Biochemist: The target is a tagatose-bisphosphate aldolase from Bacillota.

Target sequence: MKRENDGERTMWKWFRKKRITDGEIELILSGTSKDPDPEGWGNTFLYDILELKTGKIIGRCDLRLGNTKTLYIGGNIGYTVYVPYRGKHTAAKACKLLFDVARGFGVKQLIITCNPDNLASYRTCELAGCTLKEIVPVPLDHELYLQGDRYKAIFIKNLVESTD

Starting minibinder: MKVPYKSPFDPERIKKYIKRLVREIKEEKEKSKKTGDKEFLEIIKKHLVRALIRYNKVTGGKIDPSKYKKLLE

Computed backbone of the complex, before any changes:
């Protein structure tokens, strides 16, 4: 038997303050944005990547929810790990944590993309457990084409639990 | 020195994108006069409108879209 006040407070804190961590890094929500263009970048959650052992912010990442043509090429996840902290698979760990966040929203599949010649990001996608679907030209009517990108490797992460 | 992260909602990134789109619209207007083909021009114009709206969303309305009215004609 529990007091209603304690149960409500615990459930409220769980929804509002669930820690996003694997014991080595933690994702700290730093902002949210929603693209008013329904074909744009969707609902975006922005995170600082905290290294727990040192207390330092070592990078940033974001989760972009939606299924638009913009997101197929741009991806549902963005990240950077600051140069002094690279080489520890941090981006892949951050991606795996973002997969858990997306599962909490009921998302069944995420897309992560990189330029095909960006070997570090390509490896990050493999380490995060994504499967390469295709390499495609960036469409002329895509924001990233207008910013200079020409090709994307499209990686898929299936979030639905399987027996595999 | 660290490399700043720039999401699609970073105001500095959107502002640089707007500046690039303005230049490309001006160049494409000249090309379309020679070719008669306005397809790419209209694509760039649409992206400028989208970028202006996104910029104002993230900045609370710091850019006046009417300043681009003649360019978008």

How does the binder sit?

Structural biologist: Every structure and change in binding here is computed, not measured. The binder's opening loop lays Tyr5, Pro8 and Phe9 against target strands and Trp41. Its first helix meets the target's short helix from Glu143 to Gln147. Its second reaches that region too, plus the target loop carrying Asp35, Pro36 and Asp37.

Biochemist: What would you expect from replacing histidine 47 with tyrosine?

Structural biologist: Much weaker predicted binding. In the second helix, His47 hydrogen-bonds to the backbone of target Asp141 and nestles against His142, Glu143 and Leu146. Tyrosine only grazes Asp141, and the binder shifts. The longer ring probably cannot fit there.

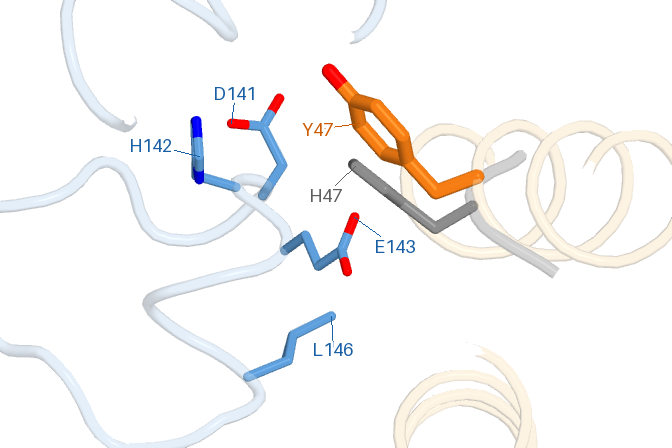
Histidine 47 to tyrosine, with the old side chain gray, the new one orange, and target Asp141, His142, Glu143 and Leu146 blue. The close-ups each come from a single predicted structure, whose polar contacts are dashed; the text counts only contacts that most of the models share.

Biochemist: Does proline 8 to glycine strengthen predicted binding?

Structural biologist: No, it weakens greatly. Pro8 rests against target Trp41 and Arg64; with glycine, no reliable placement of the binder emerges. Proline likely supplies both a packing surface and loop stiffness.

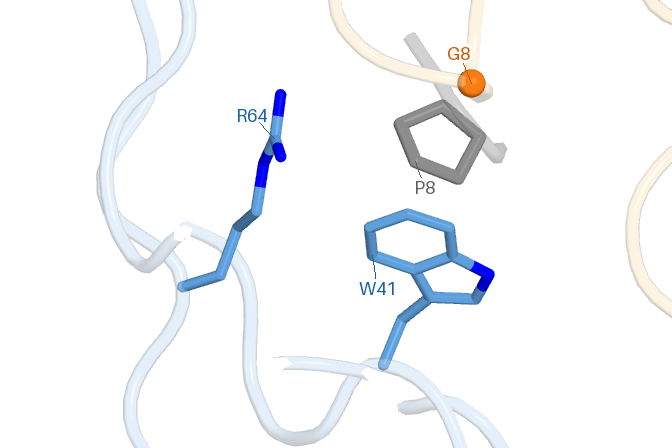
Proline 8 to glycine, beside target Trp41 and Arg64.

Biochemist: Briefly: tyrosine 17 to phenylalanine and binding?

Structural biologist: Little predicted effect, so the starting design stays the incumbent, our best so far. Either ring, projecting from the first helix, lies against target Glu143 and Gln147, and phenylalanine also reaches Leu146. The hydroxyl seems dispensable.

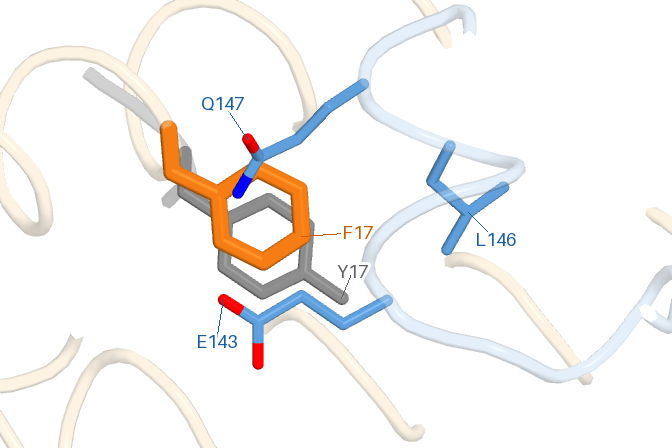
Tyrosine 17 to phenylalanine, beside target Glu143, Leu146 and Gln147.

Biochemist: Phenylalanine 9 to methionine: keep or toss?

Structural biologist: Keep; predicted binding improves, making this the incumbent. Methionine retains the loop's contacts with target Ser33, Asp35 and Thr44 but gives up Lys34 and Trp41. Binder Arg54 settles against Asp35, while binder Arg13 loses its salt bridge to Glu143. The contacts alone don't explain the gain, though a flexible chain may fit better than a rigid ring.

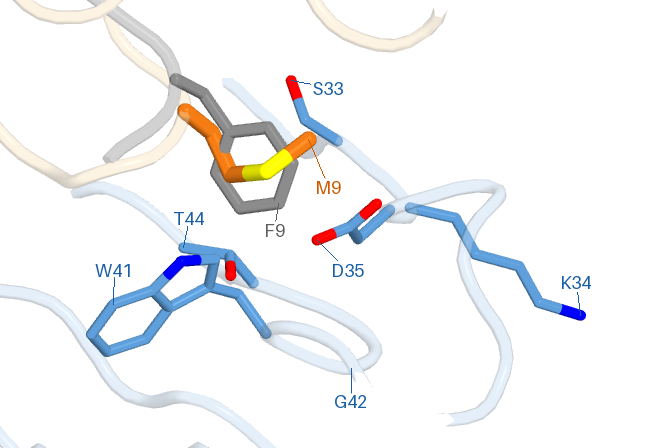
Phenylalanine 9 to methionine, among target Ser33, Lys34, Asp35, Trp41 and Thr44.

Biochemist: How would you categorise tyrosine 17 to asparagine with phenylalanine 40 to tryptophan?

Structural biologist: Strongly affinity-reducing, by prediction. Asn17 trades ring packing for a hydrogen bond to target Gln147. In the second helix, Trp40 keeps target Leu140 and Leu146 and adds Tyr145, but binder Leu21 loses Leu146. Lost packing or crowding could be responsible; this step cannot separate the replacements.

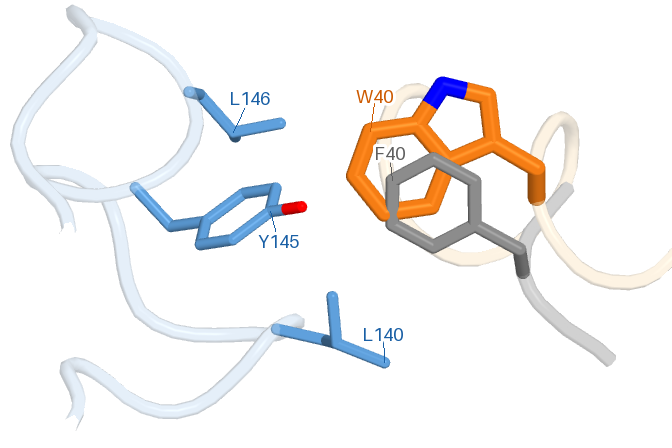
Phenylalanine 40 to tryptophan, beside target Leu140, Tyr145 and Leu146.

Biochemist: What would you expect from arginine 54 to histidine?

Structural biologist: Far weaker binding is predicted. From the second helix, Arg54 forms salt bridges with target Asp35 and Glu143 and leans on Trp41. The histidine variant has no dependable pose. Shorter and mostly uncharged, histidine presumably cannot link those acids.

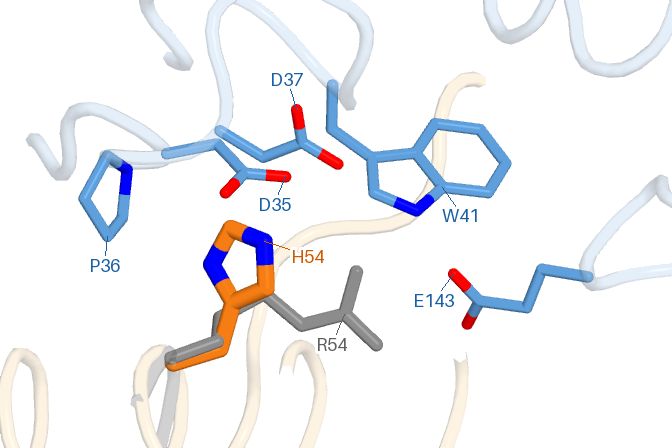
Arginine 54 to histidine, overlaid on the earlier pose, near target Asp35, Trp41 and Glu143.

Biochemist: With Met9 in place, does tyrosine 17 to phenylalanine beat the incumbent?

Structural biologist: No; predicted binding roughly matches it, and Tyr17 stays. Phenylalanine again keeps target Glu143 and Gln147 and adds Leu146, a contact that apparently buys little.

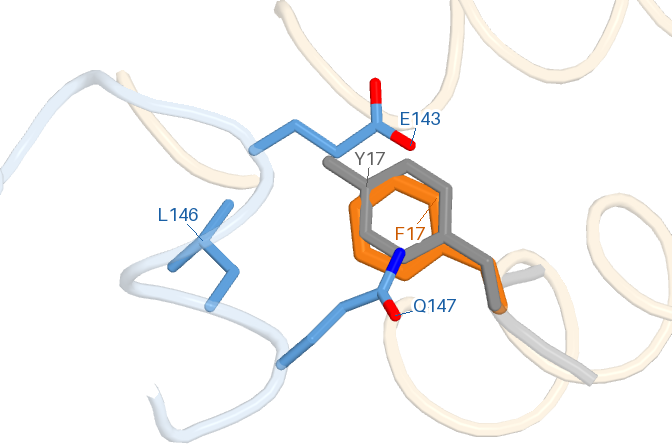
Tyrosine 17 to phenylalanine, near target Glu143, Leu146 and Gln147.

Biochemist: And methionine 9 to serine with tyrosine 17 to asparagine?

Structural biologist: They badly impair predicted binding, leaving no trustworthy pose. Met9 had covered target Ser33, Asp35 and Thr44, and Tyr17 had covered Glu143 and Gln147. Small polar side chains probably leave these surfaces underfilled, though neither replacement can be blamed alone.

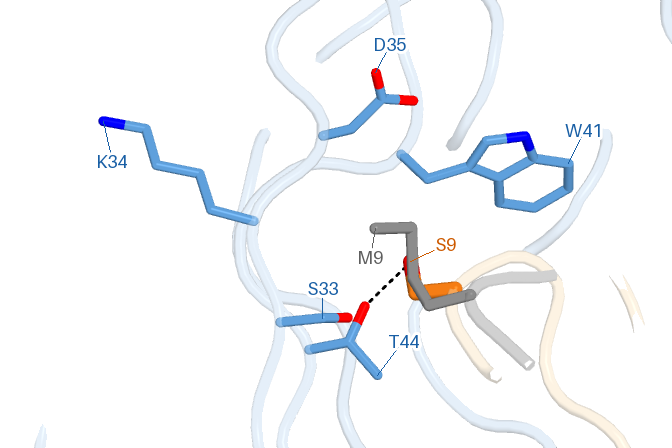
Methionine 9 to serine, near target Ser33, Asp35 and Thr44.

Biochemist: Valine 3 to alanine with arginine 54 to lysine: keep or toss?

Structural biologist: Toss; predicted binding worsens. Alanine loses the opening loop's hold on target Tyr82. Lysine keeps both salt bridges but no longer touches Trp41. Either loss of packing might matter.

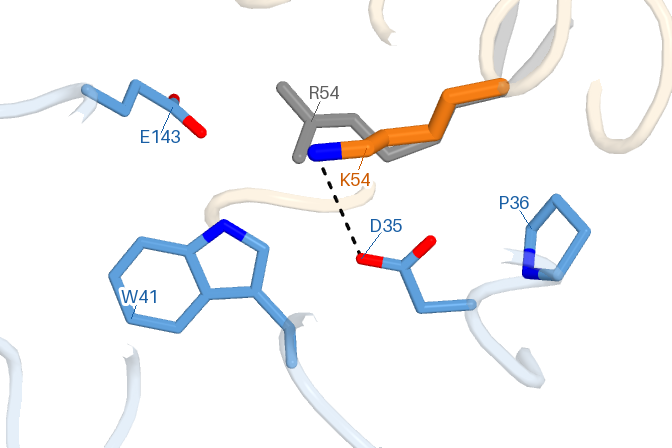
Arginine 54 to lysine, near target Asp35, Trp41 and Glu143.

Biochemist: Which category fits arginine 13 to tyrosine?

Structural biologist: Affinity-enhancing in the predictions, so it joins Met9 in the incumbent. Arg13, in the first helix, had been only brushing the target. Tyrosine hydrogen-bonds to target Glu143 and Gln147 and lies against the latter, so a firm ring with a polar tip seems to suit this spot. Binder Tyr5 also shifts, leaving target Gly78 and Thr80 for a hydrogen bond to Cys61's backbone.

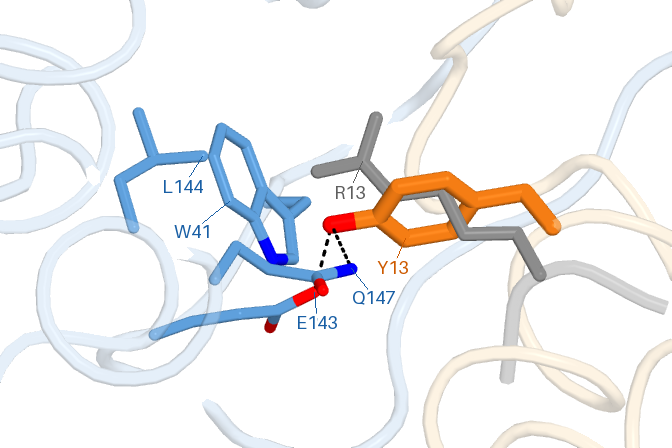
Arginine 13 to tyrosine, near target Trp41, Glu143, Leu144 and Gln147.

Biochemist: What would you expect from tyrosine 5 to methionine with arginine 54 to lysine?

Structural biologist: A large drop in predicted binding. Met5 still lies along the target strand from Arg60 to Asp62, but loses Leu46 and the hydrogen bonds to Cys61 and Asp62. Lys54 retains only Glu143, and binder Tyr13 loses its bond to that residue. The damage cannot be assigned from this pair.

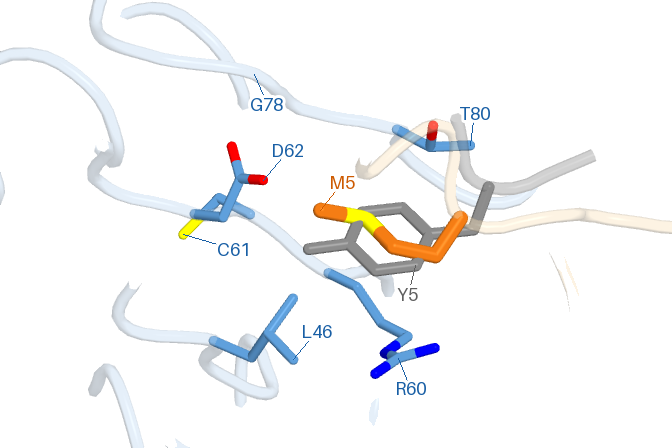
Tyrosine 5 to methionine, beside target Leu46, Arg60, Cys61 and Asp62.

Biochemist: Does proline 4 to serine improve the prediction?

Structural biologist: No; modelled binding is about level, and Pro4 stays. It only skims target Thr80, and serine makes no lasting contact. Unlike Pro8, this loop proline seems peripheral.

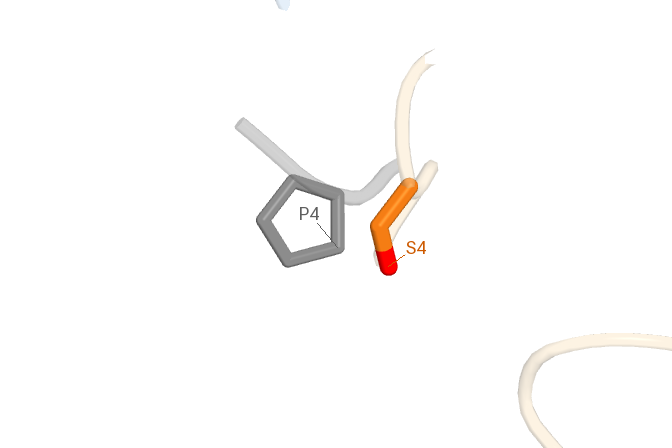
Proline 4 to serine, with no target residue close enough to draw.

Biochemist: Briefly: lysine 6 to glutamate?

Structural biologist: No real predicted effect, so Lys6 remains. Both side chains hardly reach target Arg64 and Thr80, which may be why reversing this loop charge matters little. Binder Tyr5 loses its hydrogen bond to Asp62 at no evident cost.

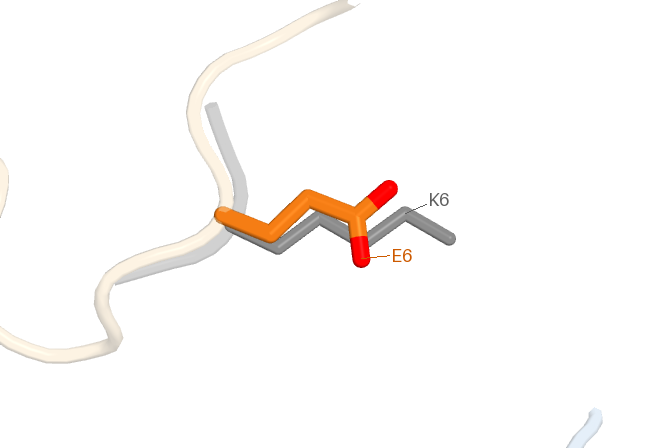
Lysine 6 to glutamate, with no target residue near enough to show.

Biochemist: Tyrosine 5 to phenylalanine with tyrosine 17 to leucine: keep or toss?

Structural biologist: Either; predicted binding is essentially unaffected, and the incumbent stands. Phe5 gives up its hydrogen bonds but packs against target Leu46, Arg60, Cys61, Asp62 and Tyr79. Leu17 preserves the contacts with Glu143 and Gln147. Covering these surfaces may matter more than the hydroxyls, although opposing effects could cancel.

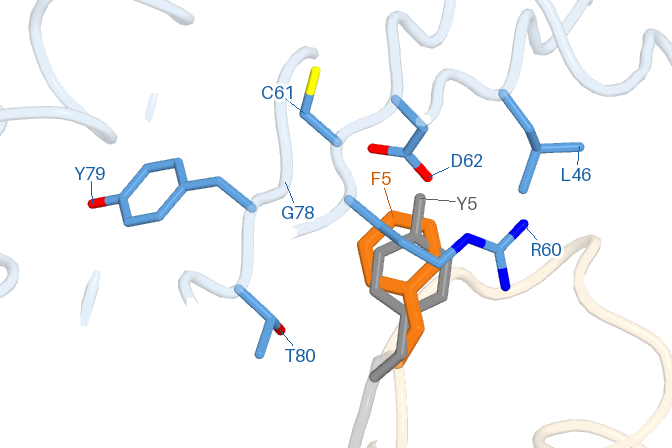
Tyrosine 5 to phenylalanine, beside target Leu46, Arg60, Cys61, Asp62 and Tyr79.

Biochemist: How would you categorise arginine 54 to lysine alone?

Structural biologist: Predicted to be strongly affinity-reducing. Lysine keeps the salt bridge to target Glu143 but loses Asp35 and Trp41, and binder Tyr13 loses its bond to Glu143. Charge alone seems insufficient: arginine's broad, flat tip can span both acids while touching Trp41, a contact lysine lacks even in the earlier step where it reaches both. This replacement could also explain the drop seen alongside Met5.

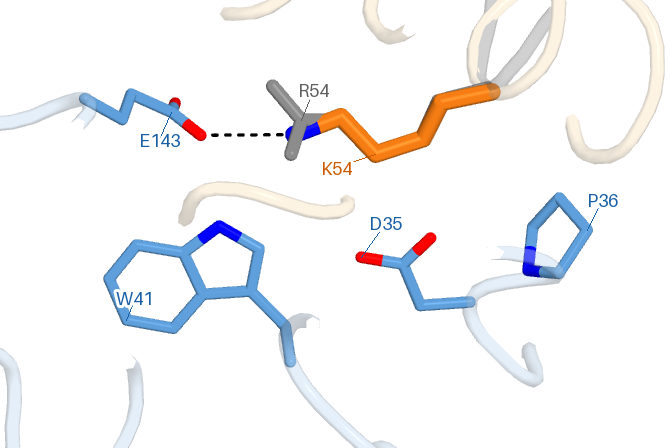
Arginine 54 to lysine, beside target Asp35, Pro36, Trp41 and Glu143.

Biochemist: What would you expect from arginine 20 to lysine with glutamate 24 to methionine?

Structural biologist: Stronger predicted binding, and both enter the incumbent. In the first helix, Arg20 hydrogen-bonded to the backbone of target Leu146; Lys20 instead bonds to Gln147's backbone and side chain. Glu24 had no stable contact, whereas Met24 packs against Leu146, plausibly extending the hydrophobic cover. Neither can take sole credit.

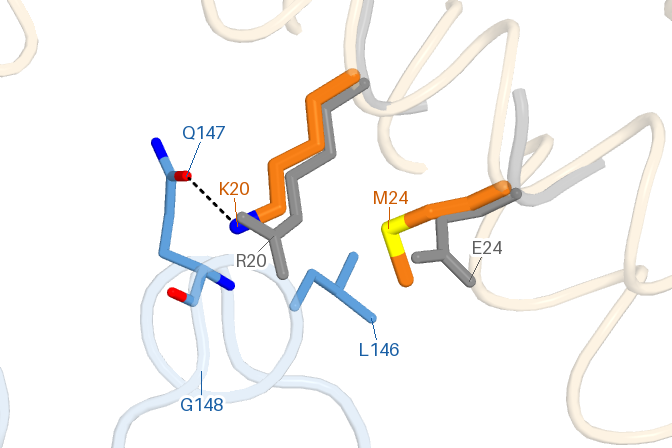
Arginine 20 to lysine and glutamate 24 to methionine, beside target Leu146, Gln147 and Gly148.

Biochemist: Which design is best overall?

Structural biologist: The one carrying Met9, Tyr13, Lys20 and Met24. Its predicted binding is far better than the starting design's, and its interface is modelled with confidence.

Final sequence: MKVPYKSPMDPEYIKKYIKKLVRMIKEEKEKSKKTGDKEFLEIIKKHLVRALIRYNKVTGGKIDPSKYKKLLE

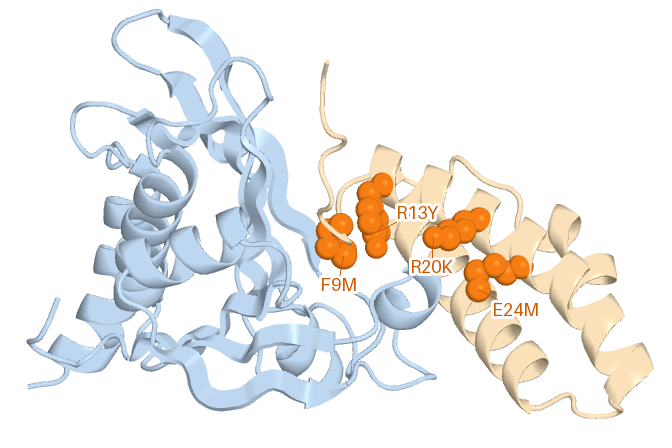
The final complex, with the target pale blue, the binder pale orange, and side chains differing from the start as orange spheres.

Biochemist: So what does this target want from a binder?

Structural biologist: In the binder's loop, the predictions favor Pro8 against target Trp41 and Arg64, methionine at 9 over Ser33, Asp35 and Thr44, and probably an aromatic ring at 5 beside Arg60 to Asp62. Positions 4 and 6 look tolerant.

In the first helix, they favor tyrosine at 13, bonding to target Glu143 and Gln147, a ring or perhaps leucine at 17, and Lys20 paired with Met24. Binder Leu21, Met24 and Phe40 form a hydrophobic cluster around target Leu146.

In the second helix, they favor compact His47, bonded to target Asp141's backbone, and Arg54 spanning Asp35 and Glu143. They argue against glycine at 8, tyrosine at 47, and lysine or histidine at 54. Serine at 9, asparagine at 17 and tryptophan at 40 are also suspect, though each appears only in combination.